# Side-chain substitutions in a minibinder against a DUF86 protein

The target is a DUF86 domain-containing protein from Planctomycetota, possibly a single domain of it.

Target sequence: MRRDPDRDDGAYLWDMLRHAEELVRIAGSRTIEDLKSDRIFRLAVERLIEIIGEASRSVGDETRRRHANIQWRAIEAQRHVLAHEYGDIDVHKIWRVVTTHVPELIEQLRPIVPDPPPDPLPEE

Starting minibinder, 85 residues: QSEEERREYREALFAALMAGLWSGENEEAGREFLDRFLAYFDADGLDETDRELVRLARRLLRITDDEEFDETMDEFMDVYLAANQ

This is the structural model for those sequences.
Amino acid sequence: MRRDPDRDDGAYLWDMLRHAEELVRIAGSRTIEDLKSDRIFRLAVERLIEIIGEASRSVGDETRRRHANIQWRAIEAQRHVLAHEYGDIDVHKIWRVVTTHVPELIEQLRPIVPDPPPDPLPEE
Amino acid sequence: QSEEERREYREALFAALMAGLWSGENEEAGREFLDRFLAYFDADGLDETDRELVRLARRLLRITDDEEFDETMDEFMDVYLAANQ
Repeated sequence: MRRDPDRDDGAYLWDMLRHAEELVRIAGSRTIEDLKSDRIFRLAVERLIEIIGEASRSVGDETRRRHANIQWRAIEAQRHVLAHEYGDIDVHKIWRVVTTHVPELIEQLRPIVPDPPPDPLPEE
Repeated sequence: QSEEERREYREALFAALMAGLWSGENEEAGREFLDRFLAYFDADGLDETDRELVRLARRLLRITDDEEFDETMDEFMDVYLAANQ
């Protein structure tokens, strides 16, 4: 099937994968204690999760249905959690995303996005 | 019920919703998990806000329309965060 009528979804899938891989890379061997104590690390993690969610929302319905093994609803929900958090965010919720869900997402995205293309799409 | 107990209930409900959503494509499994959570926490302690959160959580596990999901998730978060202030 051709493009989702909304957009060319390949670019958004690439954007999701790129930022998910970056998130895992910056998390490295860090721990939940680093998420609590290192404000720069925490802000970077939060922003990367938001970017992944924004790209996910831009992927069209047909593409999402074709790749239903990706938990699209959970990714969208997490974006809303971060956008609506008031006061302290629960770092345990964030850490579970970083250590469990993002690595799973990467494995789900790699087969449907070719080897990383050159530089990512322009951001606004 | 104390403010702390109500907060703990809402945190557990939130966790149950997210666990249901992360359970993948089987919406029935997510709903069953949430139903087991609700049965474990007897409804005697639910106020109107908690009942609203439960209704929204159940809907979120069933919604297939993207815009309806986004709107309902926004509403859930608004109610959830306001209740915990």

The site is largely helical. The target's Ala74, Ala77 and Val81 form a nonpolar strip, bordered by His80 and His84 and by charged residues including Arg57, Arg73, Glu76 and Lys93. The binder meets it with Phe14, Met18, Leu21 and Trp22 from helix 1, and with a face of helix 4 running from Asp66 to Leu81.

None of these binders has been made or assayed, and all structures and binding effects are predictions. Each mutant is built from the current lead, the best design so far, and compared with it. Substitutions are always in the binder.

## Helices 1 and 4 along the nonpolar strip

The first mutant changes phenylalanine 14 to leucine, and predicted affinity rises. In helix 1, the phenylalanine lies against the target's Val81 and Lys93, whereas leucine keeps only Val81. Nearby, binder Met18 gains a contact with target Gln78, so the smaller side chain may let the helix settle more comfortably. Leu14 is carried forward.

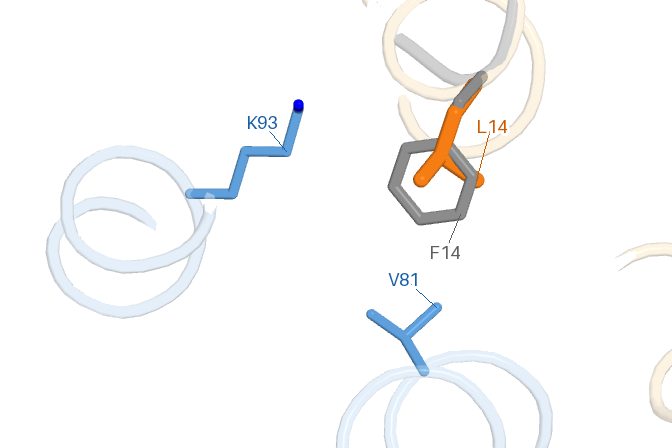
Phenylalanine 14 to leucine, with the old side chain in gray, the new one in orange, and the target's Val81 and Lys93 in blue. Throughout, dashed lines are the polar contacts of just the one model drawn; a bond that most other predictions lack is treated as absent in the text.

Changing arginine 7 to lysine together with aspartate 74 to proline leaves computed binding about the same. Neither residue at position 7 makes a lasting contact, and in helix 4 the proline rests on target His80 as the aspartate does. Binder Asp70 loses its hydrogen bond to that histidine, with no evident net cost. Neither substitution is kept.

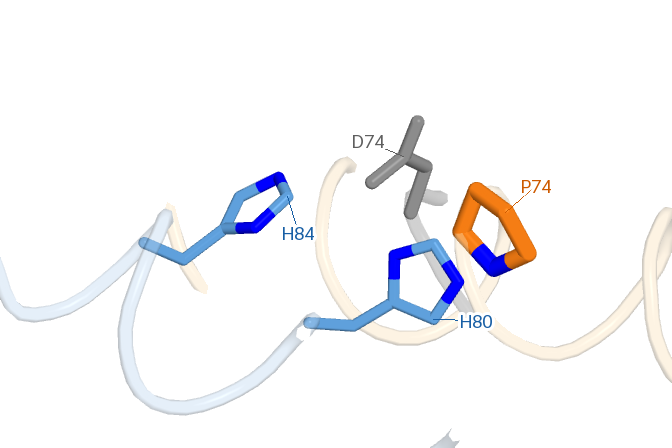
Aspartate 74 to proline, beside the target's His80 and His84.

Substituting phenylalanine 69 to aspartate is predicted to be damaging. This helix 4 ring normally covers the target's Arg73 and Ala77. The mutant cannot be placed reliably on the target, so its contacts are unknown, but a short carboxylate is probably a poor replacement for a broad nonpolar surface, even beside an arginine.

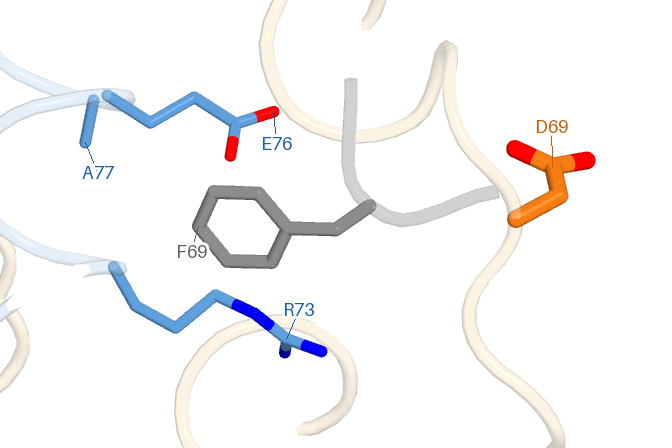
Phenylalanine 69 to aspartate, overlaid on the current lead's pose, with target Arg73, Glu76 and Ala77.

With methionine 18 to arginine and leucine 21 to glycine, predicted affinity falls sharply. In the current lead, Met18 touches the target's Ala77 and Gln78, and Leu21 sits on target Ala74. No trustworthy bound structure emerges for the mutant. Arginine brings charge to a largely nonpolar patch, while glycine removes a side chain and tends to loosen helices, so either could be responsible.

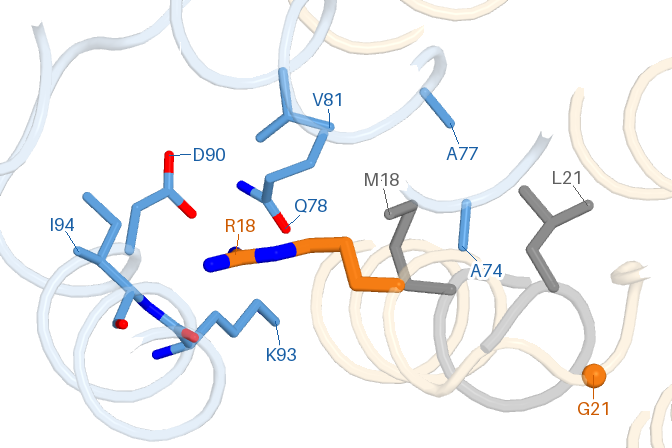
Methionine 18 to arginine and leucine 21 to glycine, superimposed on the current lead's pose, near target residues including Ala74, Ala77, Gln78 and Val81.

## The loop after helix 1

Glycine 24 to histidine is predicted to be tolerated, without a gain. Both residues only graze the target's Gln71, which suggests that this loop position has room for a side chain but offers it little to hold. The current lead keeps its glycine.

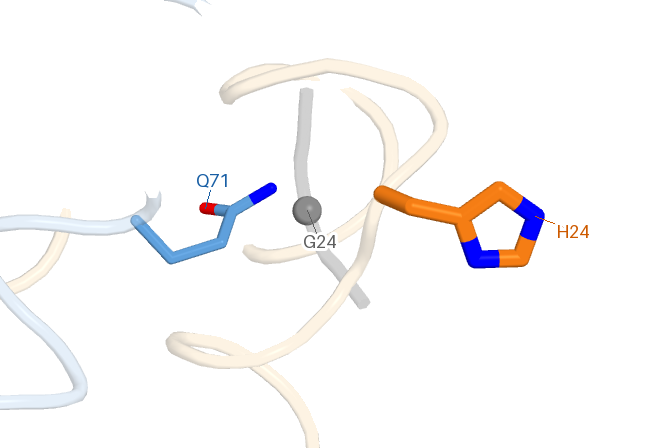
Glycine 24 to histidine near target Gln71, with the earlier binder overlaid on the mutant's pose.

## The charged borders of the site

Changing aspartate 70 to serine makes little difference in silico. From helix 4, the aspartate forms salt bridges with the target's Arg57 and Arg79 and a hydrogen bond with its His80, but also lies near its negatively charged Glu76. Serine trades these for a hydrogen bond to that glutamate. Lost attraction and relieved repulsion may roughly cancel, and Asp70 stays.

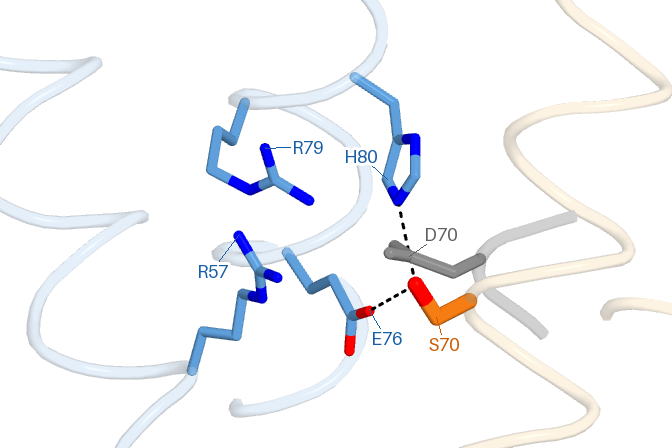
Aspartate 70 to serine, among the target's Arg57, Glu76, Arg79 and His80.

The mutant carrying phenylalanine 69 to threonine underperforms in silico. Threonine touches target Arg73 and hydrogen bonds to it, but does not reach target Ala77. The arginine also changes partners on the binder, gaining the Leu60 backbone while losing the Thr64 backbone and its salt bridge with Asp66. The new hydrogen bonds apparently cannot make up for the ring and the network around it.

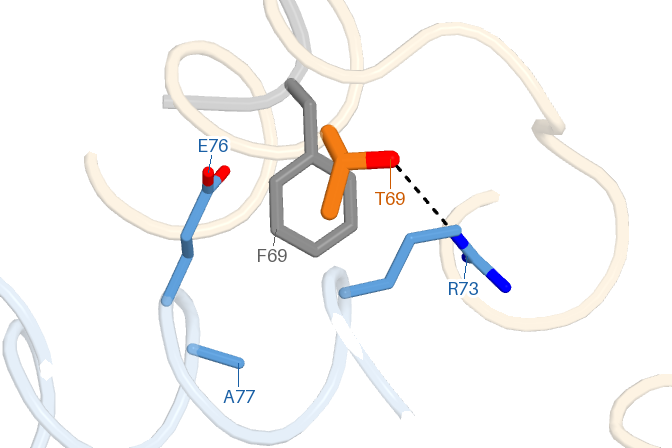
Phenylalanine 69 to threonine, facing target Arg73, Glu76 and Ala77.

Alanine 15 to aspartate is computed to be favorable. The helix 1 alanine scarcely reaches the target's Lys93, whereas aspartate forms a salt bridge with it. The likely benefit is a complementary charge at a position with little packing to lose. Binder Asp70 also gains a backbone hydrogen bond with target His80. Asp15 joins Leu14 in the current lead.

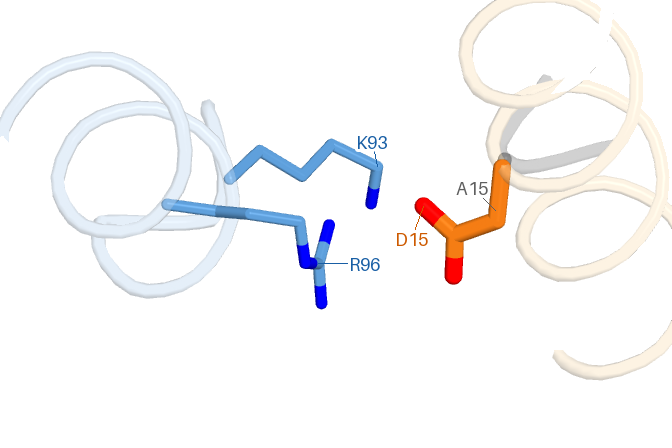
Alanine 15 to aspartate, with the target's Lys93 and Arg96.

On changing phenylalanine 69 to serine, computed binding goes down steeply. The ring in this lead contacts the target's Arg73, Glu76 and Ala77, while serine merely brushes the arginine. The hydrogen bond from the binder's Thr64 backbone to that arginine disappears again. A small polar side chain probably leaves this patch poorly covered.

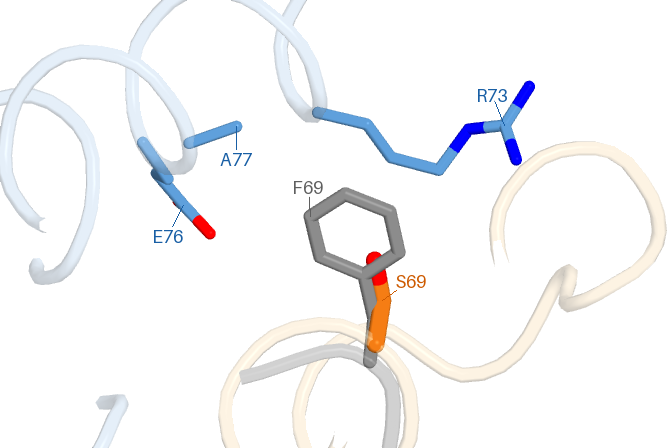
Phenylalanine 69 to serine, opposite target Arg73, Glu76 and Ala77.

Aspartate 70 to serine, now in the lead containing Asp15, leaves predicted affinity essentially level. The salt bridges to the target's Arg57 and Arg79 go, but serine hydrogen bonds to both its Glu76 and its His80 and removes the pairing of like charges. This again looks like an even exchange, and it is not adopted.

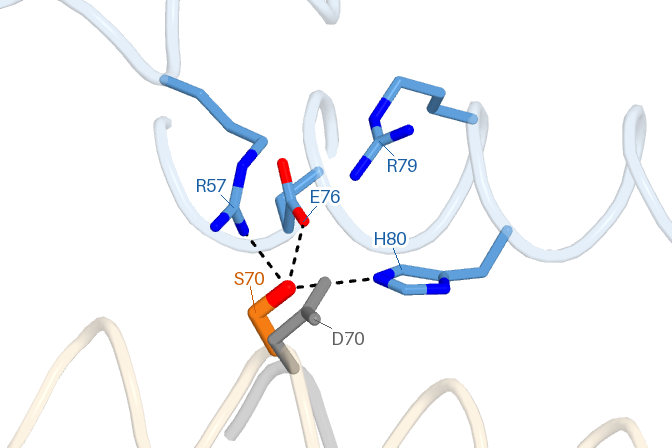
Aspartate 70 to serine, shown with target Arg57, Glu76, Arg79 and His80.

## The center of the interface

Methionine 73 to phenylalanine is predicted to be advantageous. This helix 4 position keeps its contacts with the target's Ala77 and His80 and now extends to its Val81. In helix 1, Met18 also reaches that valine, Trp22 gains a hydrogen bond to target Gln78, and Asp15 settles against target Lys93. A broad, rigid ring seems to fill the center better than a flexible chain. Phe73 is carried forward.

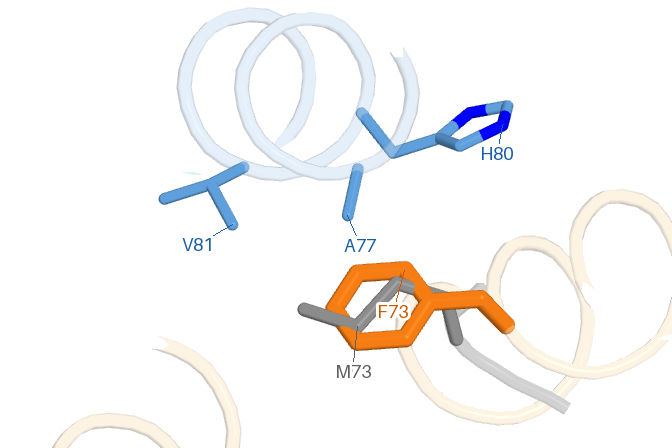
Methionine 73 to phenylalanine, over the target's Ala77, His80 and Val81.

Pairing methionine 18 to leucine with aspartate 70 to serine is computed to be strongly unfavorable. Methionine spans the target's Ala77, Gln78 and Val81, but the shorter, branched leucine contacts its Lys93 instead. Ser70 gives up the salt bridge to target Arg57 and hydrogen bonds to target Glu76 and His80. The earlier neutrality of serine casts suspicion on leucine, although this mutant does not separate the two.

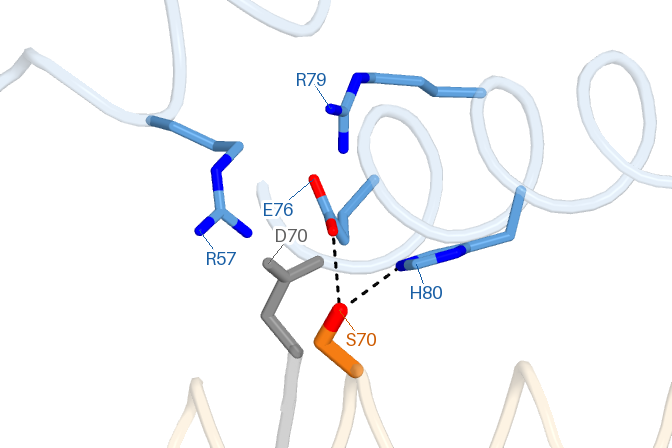
The aspartate 70 to serine substitution of this pair, with target Arg57, Glu76, Arg79 and His80.

## The surface around target Val81, Tyr86 and Lys93

With alanine 19 to aspartate, computed binding hardly moves. The helix 1 alanine has no consistent partner. Aspartate forms a salt bridge with target Arg96, but binder Asp15 now lies close to target Asp90, a repulsion that may offset the gain. The current lead is unchanged.

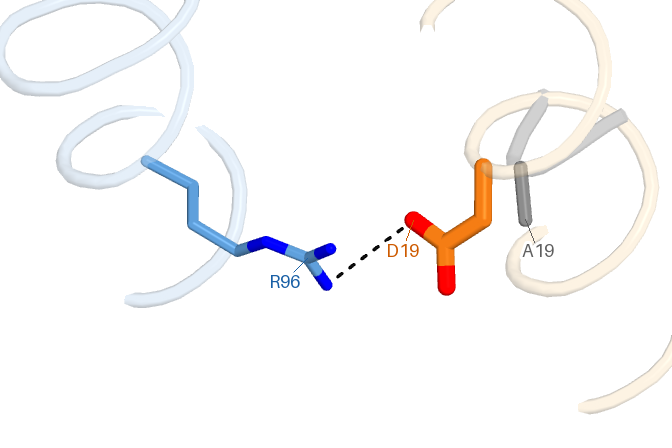
Alanine 19 to aspartate, next to the target's Arg96.

A mutant combining leucine 14 to methionine and aspartate 15 to glycine underperforms by a wide margin in silico. Methionine makes fuller contact with target Val81 than leucine does in this lead, but glycine loses the salt bridge and nearly all contact with target Lys93. Elsewhere, binder Met18 leaves the valine, and salt bridges to the target's Arg57 and Arg64 disappear. Lost charge and a more flexible helix are plausible causes, though methionine may contribute too.

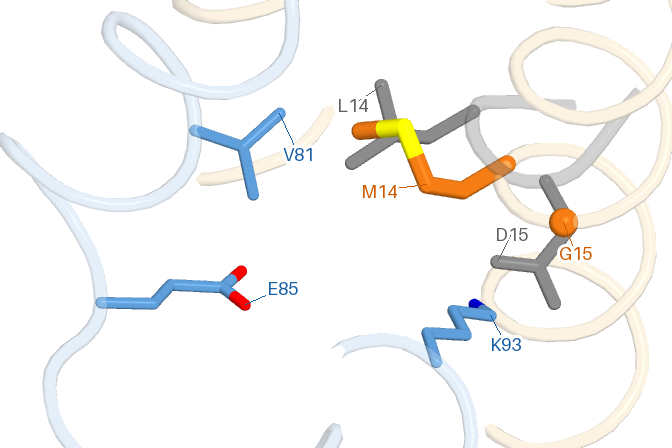
Leucine 14 to methionine and aspartate 15 to glycine, with target Val81, Glu85 and Lys93.

Tyrosine 80 to leucine is predicted to be neutral. Near the end of helix 4, neither side chain holds a stable contact with the target. Some contacts elsewhere lapse, including that of binder Leu81 with target His84, without apparent cost. The current lead retains tyrosine.

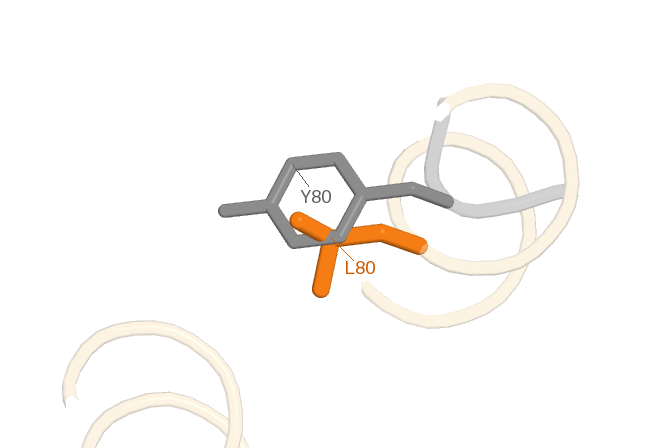
Tyrosine 80 to leucine, with no target residue near enough to be drawn.

For methionine 18 to asparagine, predicted affinity falls a long way. The mutant has no dependable bound arrangement to inspect. A short polar amide presumably cannot reproduce methionine's reach across the target's Ala77, Gln78 and Val81. Here the loss can be assigned to position 18 alone.

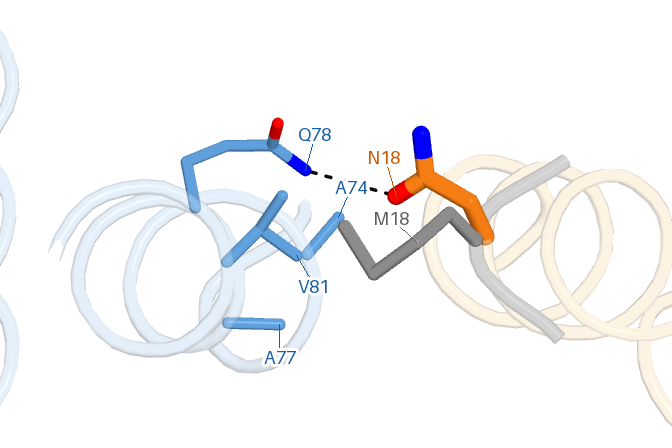
Methionine 18 to asparagine, placed on the current lead's pose, with target Ala74, Ala77, Gln78 and Val81.

The mutant joining alanine 19 to aspartate with tyrosine 80 to leucine outperforms the current lead in silico. Neither original residue has a steady partner. Asp19 now takes over from Asp15 the salt bridge to target Lys93, and Leu80 lies against target Tyr86. Neither single mutant shows these contacts or a gain, so the benefit appears to depend on the combination. Both substitutions are kept.

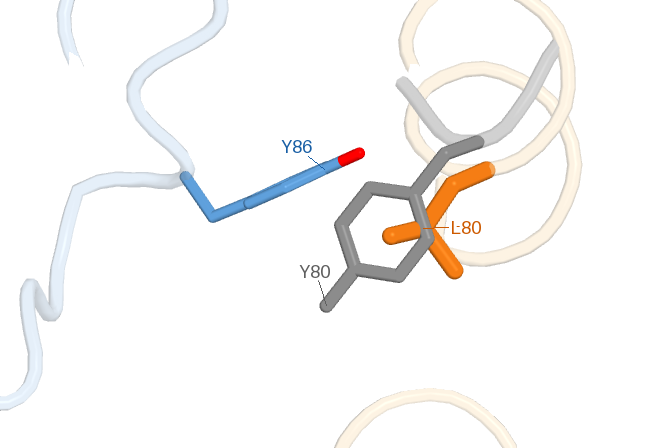
The tyrosine 80 to leucine substitution of this pair, beside the target's Tyr86.

## Helix 4 and the target's histidines

In this new lead, aspartate 70 to serine is computed to be unfavorable. Aspartate forms a salt bridge with target Arg57 and both rests on and hydrogen bonds to target His80. Serine offers only hydrogen bonds to the two. The contacts do not clearly explain why a previously tolerated exchange now carries a cost. Asp70 remains.

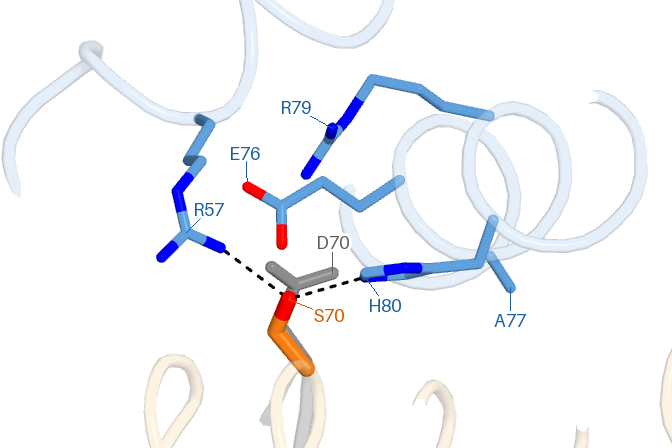
Aspartate 70 to serine, surrounded by target Arg57, Glu76, Ala77, Arg79 and His80.

Changing aspartate 74 to glutamate leaves predicted affinity much as it is. The longer acid still leans on target His80 but loses the hydrogen bond to target His84. Together with the earlier proline mutant, this suggests a permissive position. The substitution is not kept.

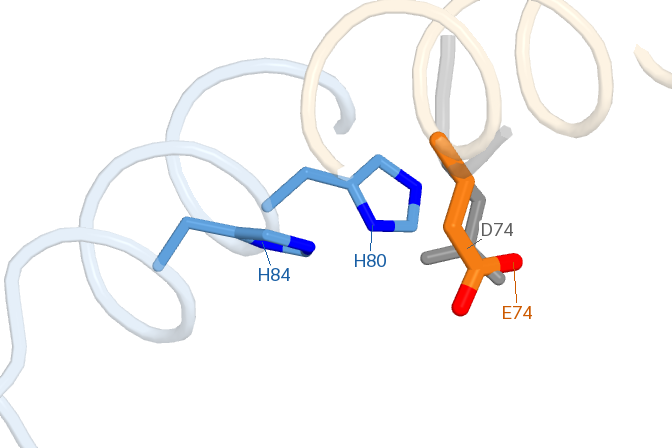
Aspartate 74 to glutamate, alongside the target's His80 and His84.

## The interface as a whole

The best design carries phenylalanine 14 to leucine, alanine 15 to aspartate, alanine 19 to aspartate, methionine 73 to phenylalanine and tyrosine 80 to leucine. It far outperforms the starting binder in silico, and its interface is predicted with confidence.

Final sequence: QSEEERREYREALLDALMDGLWSGENEEAGREFLDRFLAYFDADGLDETDRELVRLARRLLRITDDEEFDETFDEFMDVLLAANQ

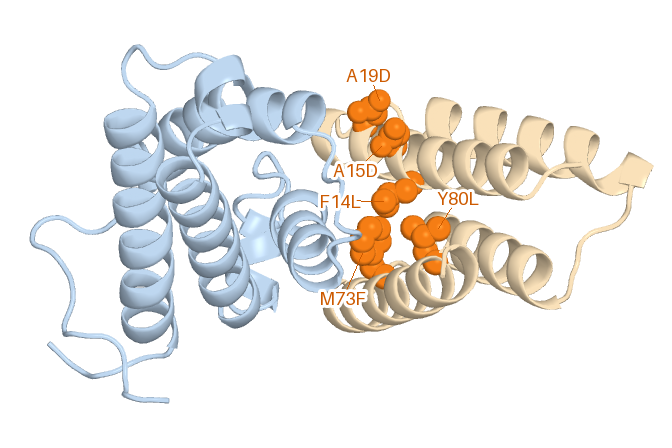
The whole final complex, with the target in pale blue, the binder in pale orange, and side chains that differ from the start as orange spheres.

The predictions favor large nonpolar side chains over the target's Ala74, Ala77 and Val81 and against its Arg73. On the binder, that means a long, unbranched methionine at 18 and phenylalanines at 69 and 73, while leucine is preferred to phenylalanine at 14. Binder Leu21, Trp22 and Met77 complete this surface, although none is varied on its own.

Around that center, the predictions favor acids facing the target's basic residues: binder Asp15 and Asp19 near target Lys93, and binder Asp70 near target Arg57. Asp19 helps only together with Leu80, which meets target Tyr86. The changes tried at binder positions 7, 24 and 74 offer little. The changes to avoid are small polar residues at 69, replacement of Met18, and removal of Asp70 once the other substitutions are in place. Glycine within helix 1 also looks risky, though it is seen only in double mutants.